Editing a minibinder against a Lachnospiraceae recombinase family protein

The surface our binder covers belongs to a recombinase family protein from Lachnospiraceae, possibly a single domain of it. It is mostly helical, with a strand and a loop alongside, and mixes oily side chains with charged ones. The binder lays two helices across it. All structures and binding effects here are predicted by computer, not measured.

The target sequence: MQIYGYHRTSTKEQHLDRGIQEIERYCNEHEMALTNIFTDQETGKNFNRPRYTVLVEDVLRPGDILIVTELDRLGRNKYDTMQQIQRIKNMGVRLMVLELPTTLMDLSVMDNAMANYIKTNAFKKKE

The starting binder, 65 residues long: SSEEMREEVEKLMKKLDKAFEKFKEAVEEFEESGELDEEELEKMKENFAERWIKLYKMLNSLLNQ

The two are predicted to dock like this:
């Protein structure tokens, strides 16, 4: 089991990036042995993630942990982000997101909402 | 108990996985049929992904507590 972080930064001075610092702090506070943080530089016009590609294709293994500060770091848009979450899950990697909501939701509401969404959006539109 | 809650959250996570696969199949069919133009298709993808990610965030948070 190895523990990795991933981050996308908009600044060229990565040591000043709060996201990288937040991942390091979390691991230190929870006594998690952080192996490395893979970082991509965000450019204004192009969605380029060569470090993410190496991480997912060549580095991560089943049982590993991947830490991100927020999910929108994983994709160019919400659909791509959803695909990346599924890719990581299918690899047997545990995805940890540091900025998730702490409020618990009623599980019966979640089950009903998910069932209704599938029924309304997936099957109905398939007609 | 916390074990029962974890098991229930994992069941919901599996249902979320199925919803993704069913949606992916629907997108492929719309792309092949040309029933929706490119803008309509992108809107549909973003709307589904937004709701899917919200549910994923809640479930993932519960598993990590």
């Amino acid at each position: 089991m190895q523990i990795y972080g991933y981050h996308r930064t908009s600044t060229k001075e990565q040591h000043l990036d709060r996201g990288i610092q937040e991942i390091e702090r979390y691991c230190n506070e929870h006594e998690m042995a952080l192996t490395n943080i893979f970082t991509d530089q965000e450019t204004g016009k192009n969605f380029n993630r060569p470090r993410y590609t190496v991480l997912v294709e060549d580095v991560l293994r089943p049982g590993d942990i991947l830490i991100v500060t927020e999910l929108d770091r994983l994709g160019r848009n919400k659909y791509d982000t959803m695909q990346q979450i599924q890719r990581i899950k299918n690899m047997g990697v545990r995805l940890m997101v540091l900025e998730l909501p702490t409020t618990l939701m009623d599980l019966s509401v979640m089950d009903n909402a998910m069932a209704n969404y599938i029924k309304t959006n997936a099957f109905k539109k398939k007609e | 108990s916390s074990e029962e809650m974890r098991e229930e959250v994992e069941k919901l996570m599996k249902k979320l996985d199925k919803a993704f696969e069913k949606f992916k199949e629907a997108v492929e069919e719309f792309e092949e049929s040309g029933e929706l133009d490119e803008e309509e298709l992108e809107k549909m993808k973003e709307n589904f992904a937004e709701r899917w990610i919200k549910l994923y965030k809640m479930l993932n948070s519960l598993l990590n507590q």

Each step edits the best design so far, the parent. Edited residues are always the binder's, and the residues they touch are the target's.

We begin with glutamate in place of Lys11, leucine in place of Asn60 and glutamine in place of Asn64. Lys11 has no stable partner, Asn60 hydrogen-bonds to the Leu95 backbone and touches Leu100, and Asn64 hydrogen-bonds to Arg94. Your verdict: tighter, looser or the same? Far looser, by prediction, with no reliable placement on the target. Leucine's side chain cannot hydrogen-bond, which may matter, but the three edits cannot be separated.

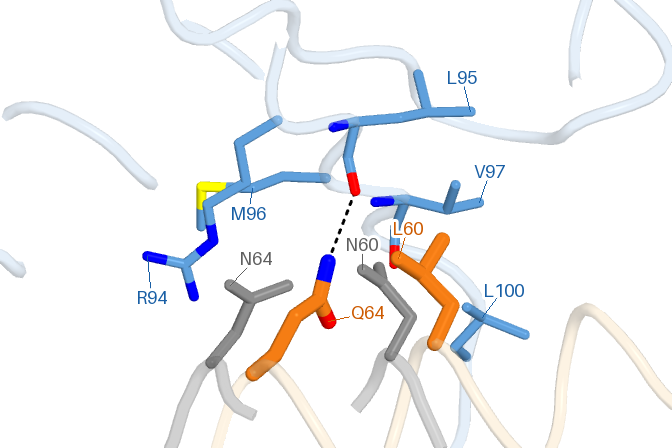
Leucine in place of Asn60 and glutamine in place of Asn64 near target Arg94, Leu95 and Leu100, with old side chains gray, new ones orange and target residues blue. The close-ups each come from a single predicted structure, whose polar contacts are dashed; the text goes by what most predictions agree on, which may be fewer bonds.

Next is arginine in place of Glu7, which makes no lasting contact. True or false: this boosts predicted affinity? False; it stays about level, and we keep the parent. The arginine finds no partner either, which probably explains why reversing the charge matters little. The binder shifts, its Leu12 replacing its Ala19 against target Ile118, and its contacts with target Asp111 lapse.

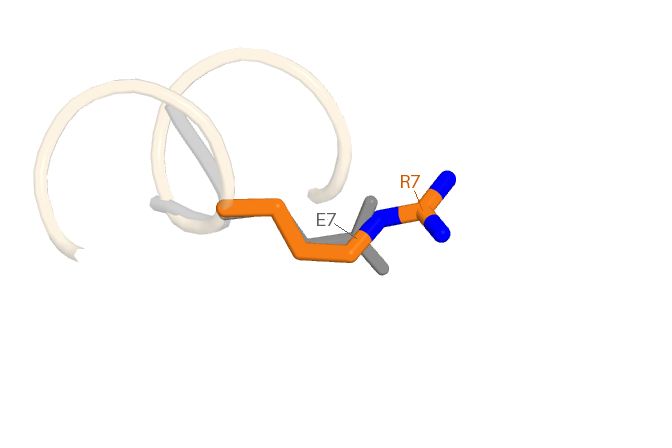
Arginine in place of Glu7, with no target residue close enough to draw.

Take glutamine in place of Met13, threonine in place of Phe20 and tryptophan in place of Asn47. Met13 rests on Lys89, Phe20 on Met82, Gln83 and Gln86, and Asn47 grazes Tyr117. Does this variant bind more or less avidly? Much less avidly, the prediction says, and its position is uncertain. Two oily contacts turn polar while a bulky ring arrives, and any of these could be responsible.

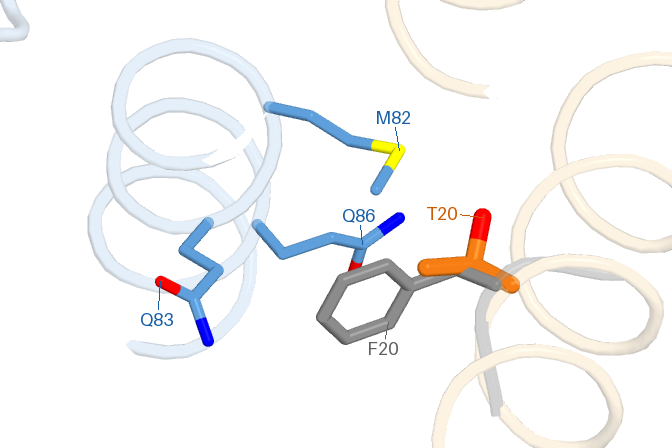
Threonine in place of Phe20, beside target Met82, Gln83 and Gln86.

Now consider glutamate in place of Lys11, leucine in place of Ile53 and isoleucine in place of Leu55. Lys11 is free of the target, Ile53 lies against Lys78, Thr81 and Met82, and Leu55 against Met114. What happens to the computed favourability of binding? It goes up, and all three edits enter the new parent. Leu53 keeps the old contacts and reaches Leu71, while Glu11 and Ile55 hold nothing steadily. The binder's Phe20 adds Tyr79 and its Asn60 bonds to the Val97 backbone, though contacts with target Asp111 fade. Leucine, branching farther from the backbone, may fit position 53 better, but no edit is tested alone.

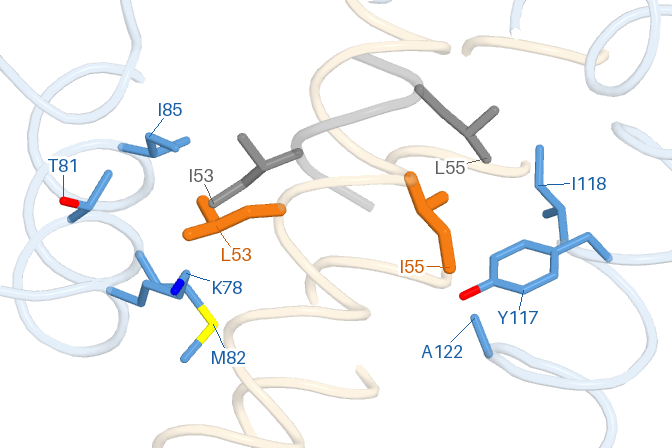
Leucine in place of Ile53 and isoleucine in place of Leu55, with target Lys78, Thr81, Met82 and Tyr117.

Suppose we put proline in place of Leu12, which in this parent has no regular partner. Does that reduce predicted affinity? Yes, sharply, and no dependable complex emerges. Proline lacks the backbone NH that a helix needs, so it probably disrupts the binder's first helix.

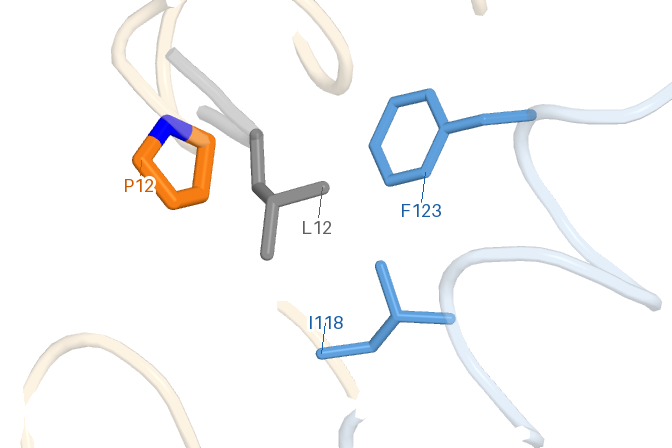
Proline in place of Leu12, near target Ile118 and Phe123.

Try histidine in place of Phe20, whose ring lies against Tyr79, Met82, Gln83 and Gln86. Does this undermine what the parent does well? Yes, predicted binding is far weaker. The binder moves, and histidine retains only Met82 and Gln86. A polar ring may be poorly suited to lying against the oily Met82.

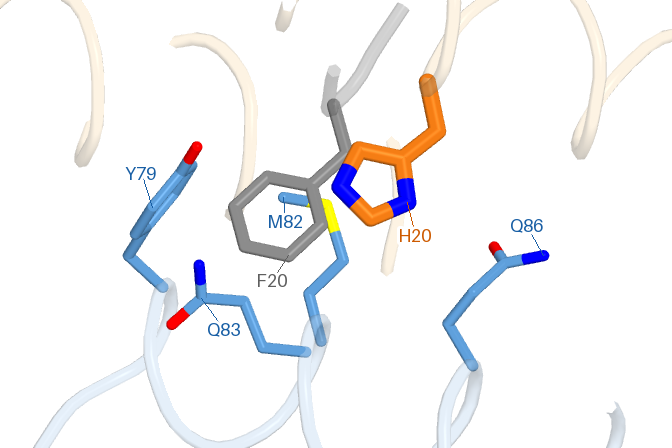
Histidine in place of Phe20, with target Tyr79, Met82, Gln83 and Gln86.

Here is isoleucine in place of Leu16, currently without a consistent target contact. Tighter, looser or the same? Much looser in the prediction, with no trustworthy arrangement. The contacts do not explain this. Perhaps leucine's shape helps hold the binder's own helices together.

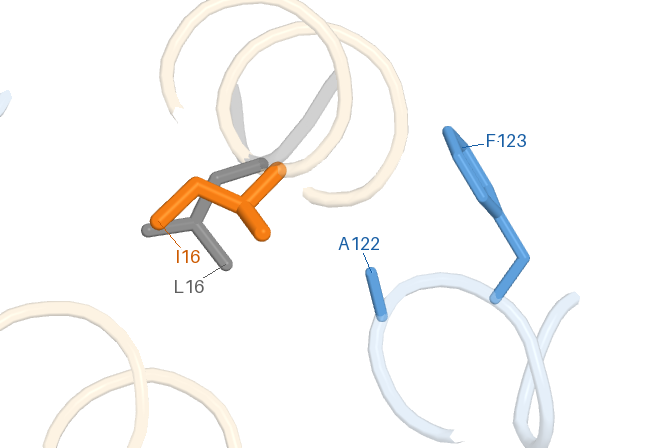
Isoleucine in place of Leu16, near target Ala122 and Phe123.

This step combines arginine in place of Glu7, alanine in place of Phe20 and valine in place of Met58. Phe20 still touches Tyr79, Met82, Gln83 and Gln86; the other two have no firm partners. True or false: expected affinity rises? True, and all three are carried forward. The binder resettles, with Val58 against Pro101, Leu107 and Met110, Ala20 against Met82 and Gln86, and Arg7 still free. Its Trp52 gains Gln86, while its Ala49 loses Met82. Smaller nonpolar side chains may allow a closer fit, though we cannot divide the credit. Evidently position 20 can do without a ring in this setting.

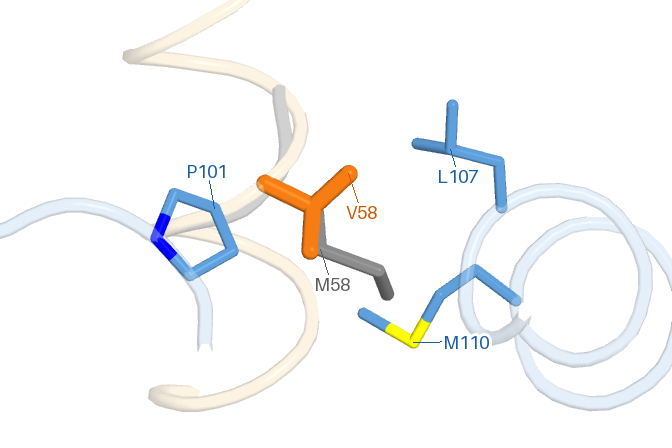
Valine in place of Met58, with target Pro101, Leu107 and Met110.

We turn to glutamine in place of Leu16, arginine in place of Glu46 and methionine in place of Asn64. Leu16 has no steady partner, and Glu46 brushes Asn77, Lys78 and Tyr79. Asn64 hydrogen-bonds to Arg94 and the Leu95 backbone and touches Met96. Can you tell me whether binding is more or less avid? It is predicted to be far less avid, with no convincing placement. Possible causes include disturbing Leu16 again, putting positive charge near target Lys78, and removing the amide at position 64.

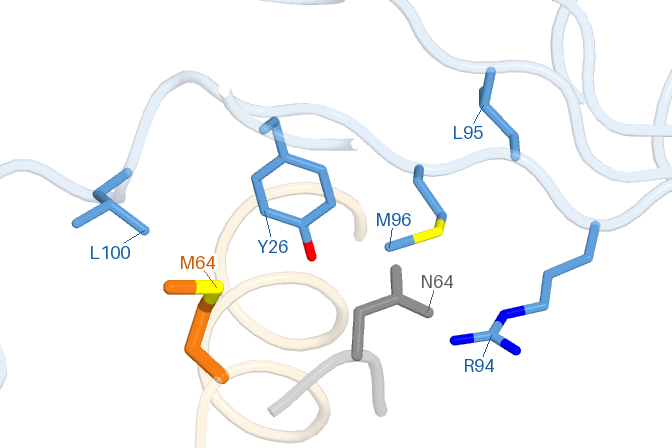
Methionine in place of Asn64, near target Arg94, Leu95 and Met96.

Consider arginine in place of Ala49, arginine in place of Lys57 and serine in place of Val58. Ala49 sits against Lys78 and Tyr79, Lys57 pairs with Glu99 and touches Pro101, and Val58 meets Pro101, Leu107 and Met110. How is the thermodynamic favourability of binding affected? The computed value falls steeply, and the binder finds no definite position. Arg49 might crowd and repel target Lys78, or serine might suit the oily patch poorly; this step cannot distinguish them.

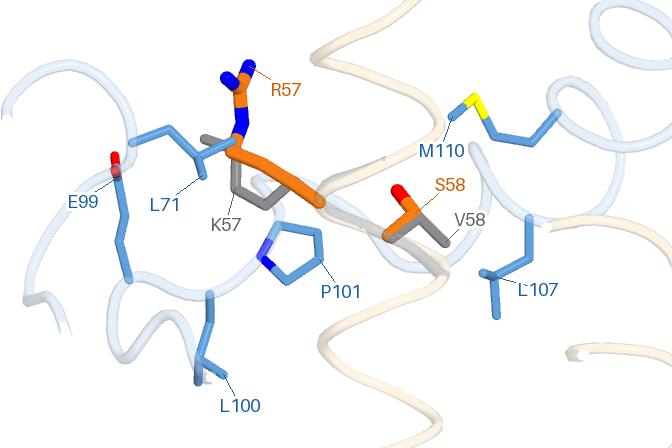
Serine in place of Val58 and arginine in place of Lys57, near target Glu99, Pro101, Leu107 and Met110.

Now we put leucine in place of Ala20, tryptophan in place of Leu53 and phenylalanine in place of Asn60. Ala20 touches Met82 and Gln86, Leu53 touches Lys78, Thr81 and Met82, and Asn60 bonds to the backbone of Leu95 and Val97. Does affinity suffer? Yes, it is expected to drop greatly, and no credible complex forms. Every edit adds bulk and one removes hydrogen bonding, so crowding and unpaired backbone groups are both plausible.

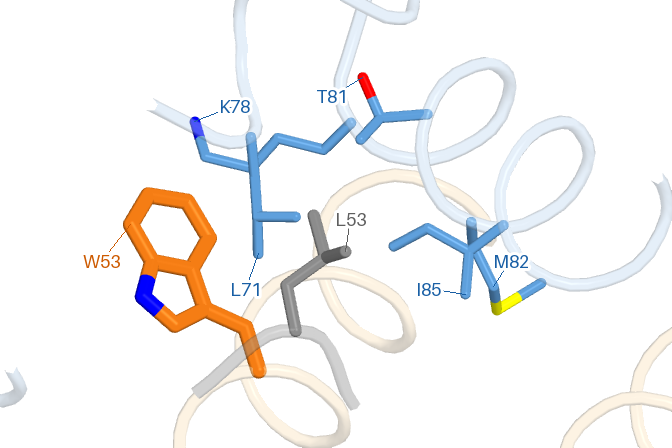
Tryptophan in place of Leu53, among target Leu71, Lys78, Thr81, Met82 and Ile85.

What about arginine in place of Phe48, which leans on Met82 and Tyr117? Does it undermine the parent's predicted grip? Yes, severely. Arginine trades those contacts for a hydrogen bond to Asn121, and the binder shifts. It gains some packing elsewhere, but its Val58 leaves Leu107, its Ser61 leaves Pro101 and its Asn64 releases the Leu95 backbone. A polar bond seems poor payment for a ring covering a nonpolar surface.

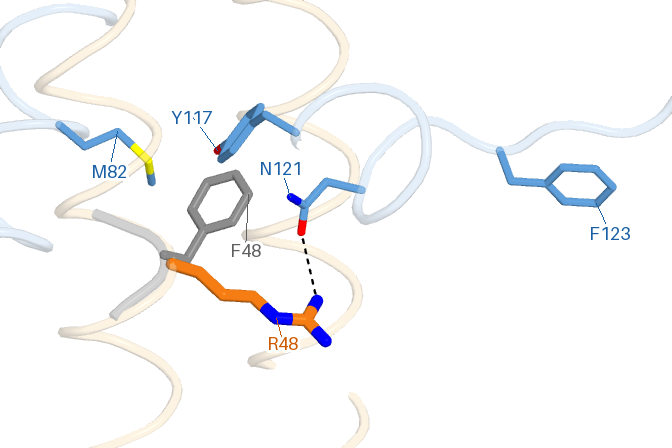
Arginine in place of Phe48, with target Met82, Tyr117 and Asn121.

Take glutamine in place of Asn64, this time alone. The asparagine bonds to Arg94 and the Leu95 backbone and touches Met96. Which is it: tighter, looser or the same? Tighter, by prediction, and this becomes the parent. Gln64 keeps Met96 but moves its hydrogen bonding to the Val97 backbone, which the binder's Asn60 gives up. The longer amide may reach the strand more comfortably. This suggests that the first step's trouble lay in its other edits or their combination.

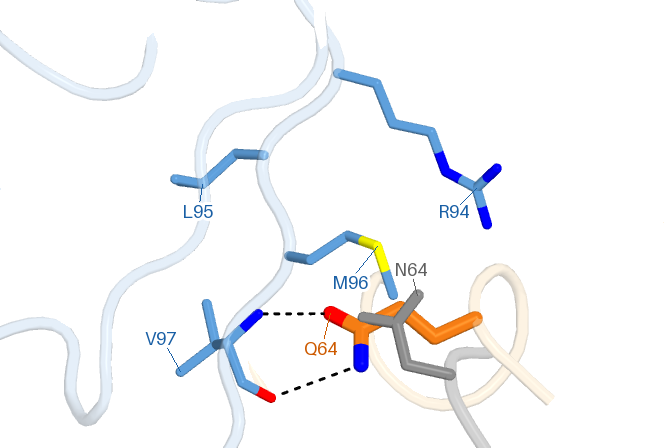
Glutamine in place of Asn64, along target Arg94, Leu95, Met96 and Val97.

Next come methionine in place of Glu21, valine in place of Ala49 and isoleucine in place of Leu59. Glu21 skims Gln86, Ala49 sits against Lys78 and Tyr79, and Leu59 has no lasting partner. True or false: these raise predicted affinity? False; it falls a long way, leaving the placement unresolved. Both variants that enlarge Ala49 fare badly, hinting at limited room, but both carry other edits.

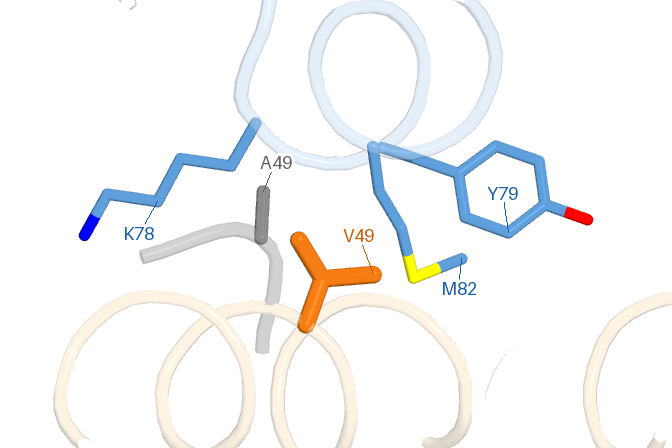
Valine in place of Ala49, beside target Lys78, Tyr79 and Met82.

Consider tyrosine in place of Phe23, which rests on Tyr79. Would you expect more or less avid binding than the parent's? Far less avid, as modelled. The ring still meets Tyr79, but the binder shifts. Its Glu46 and Ala49 gain contacts, while its Leu53 loses Met82, its Lys57 loses the Glu99 salt bridge and its Val58 loses Pro101. The added hydroxyl may be hard to accommodate without unseating the second helix.

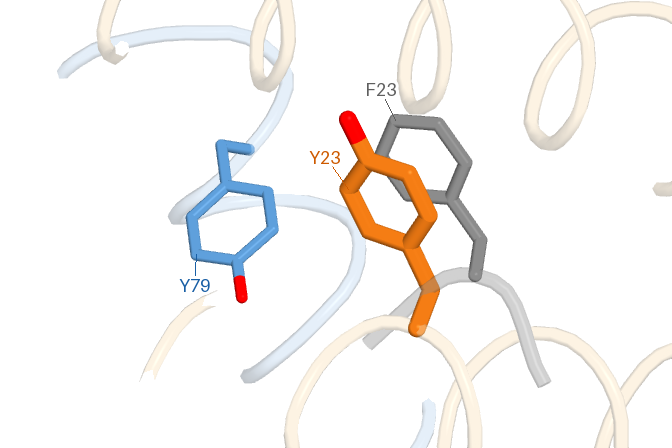
Tyrosine in place of Phe23, beside target Tyr79.

Take isoleucine in place of Met13, arginine in place of Lys15 and lysine in place of Glu46. Met13 only grazes Lys89, Lys15 has no stable partner, and Glu46 brushes Lys78. Which way does the predicted favourability of binding move? Far down, with no well-defined complex. Such light contacts explain little, although positive charge again arrives near target Lys78.

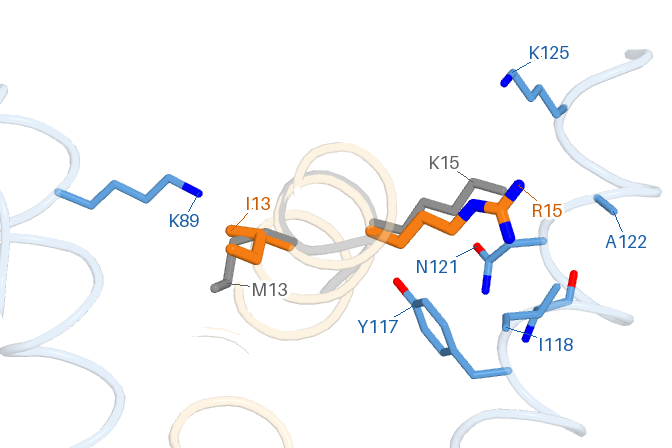
Arginine in place of Lys15 and isoleucine in place of Met13, with target Lys89, Tyr117 and Ile118.

The best design overall is the one made by putting glutamine alone in place of Asn64. Relative to the start, it carries Arg7, Glu11, Ala20, Leu53, Ile55, Val58 and Gln64. It is predicted to bind far better, with a confidently modelled interface.

Its sequence: SSEEMRREVEELMKKLDKAAEKFKEAVEEFEESGELDEEELEKMKENFAERWLKIYKVLNSLLQQ

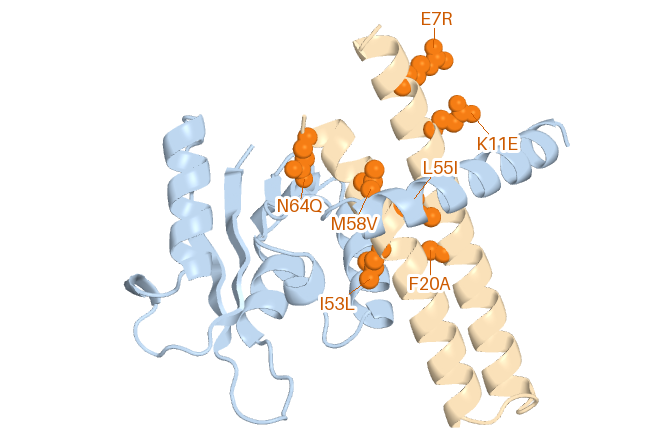
The final complex, with the target pale blue, the binder pale orange and side chains that differ from the start as orange spheres.

So what does this target want? The predictions favor nonpolar cover around its Met82, supplied by the binder's Ala20, Phe48, Trp52 and Leu53. The binder's Tyr56 extends that cover to Leu71, Ile85 and Leu95, its Phe23 and small Ala49 meet Tyr79, and its compact Val58 meets Pro101. At the target's strand they favor amides, with the binder's Asn60 and Gln64 bonding to the backbone of Leu95 and Val97. Salt bridges join binder Asp17 to target Lys89 and binder Lys57 to target Glu99. Several of these positions, including Trp52 and Tyr56, are never edited, so their importance is inferred from contacts alone.

Single edits argue against histidine at binder position 20, tyrosine at 23, arginine at 48, proline at 12 and isoleucine at 16. Less certainly, because the edits come in groups, the predictions favor avoiding extra bulk at 49 and 53, positive charge at 46, and oily replacements for the amides at 60 and 64.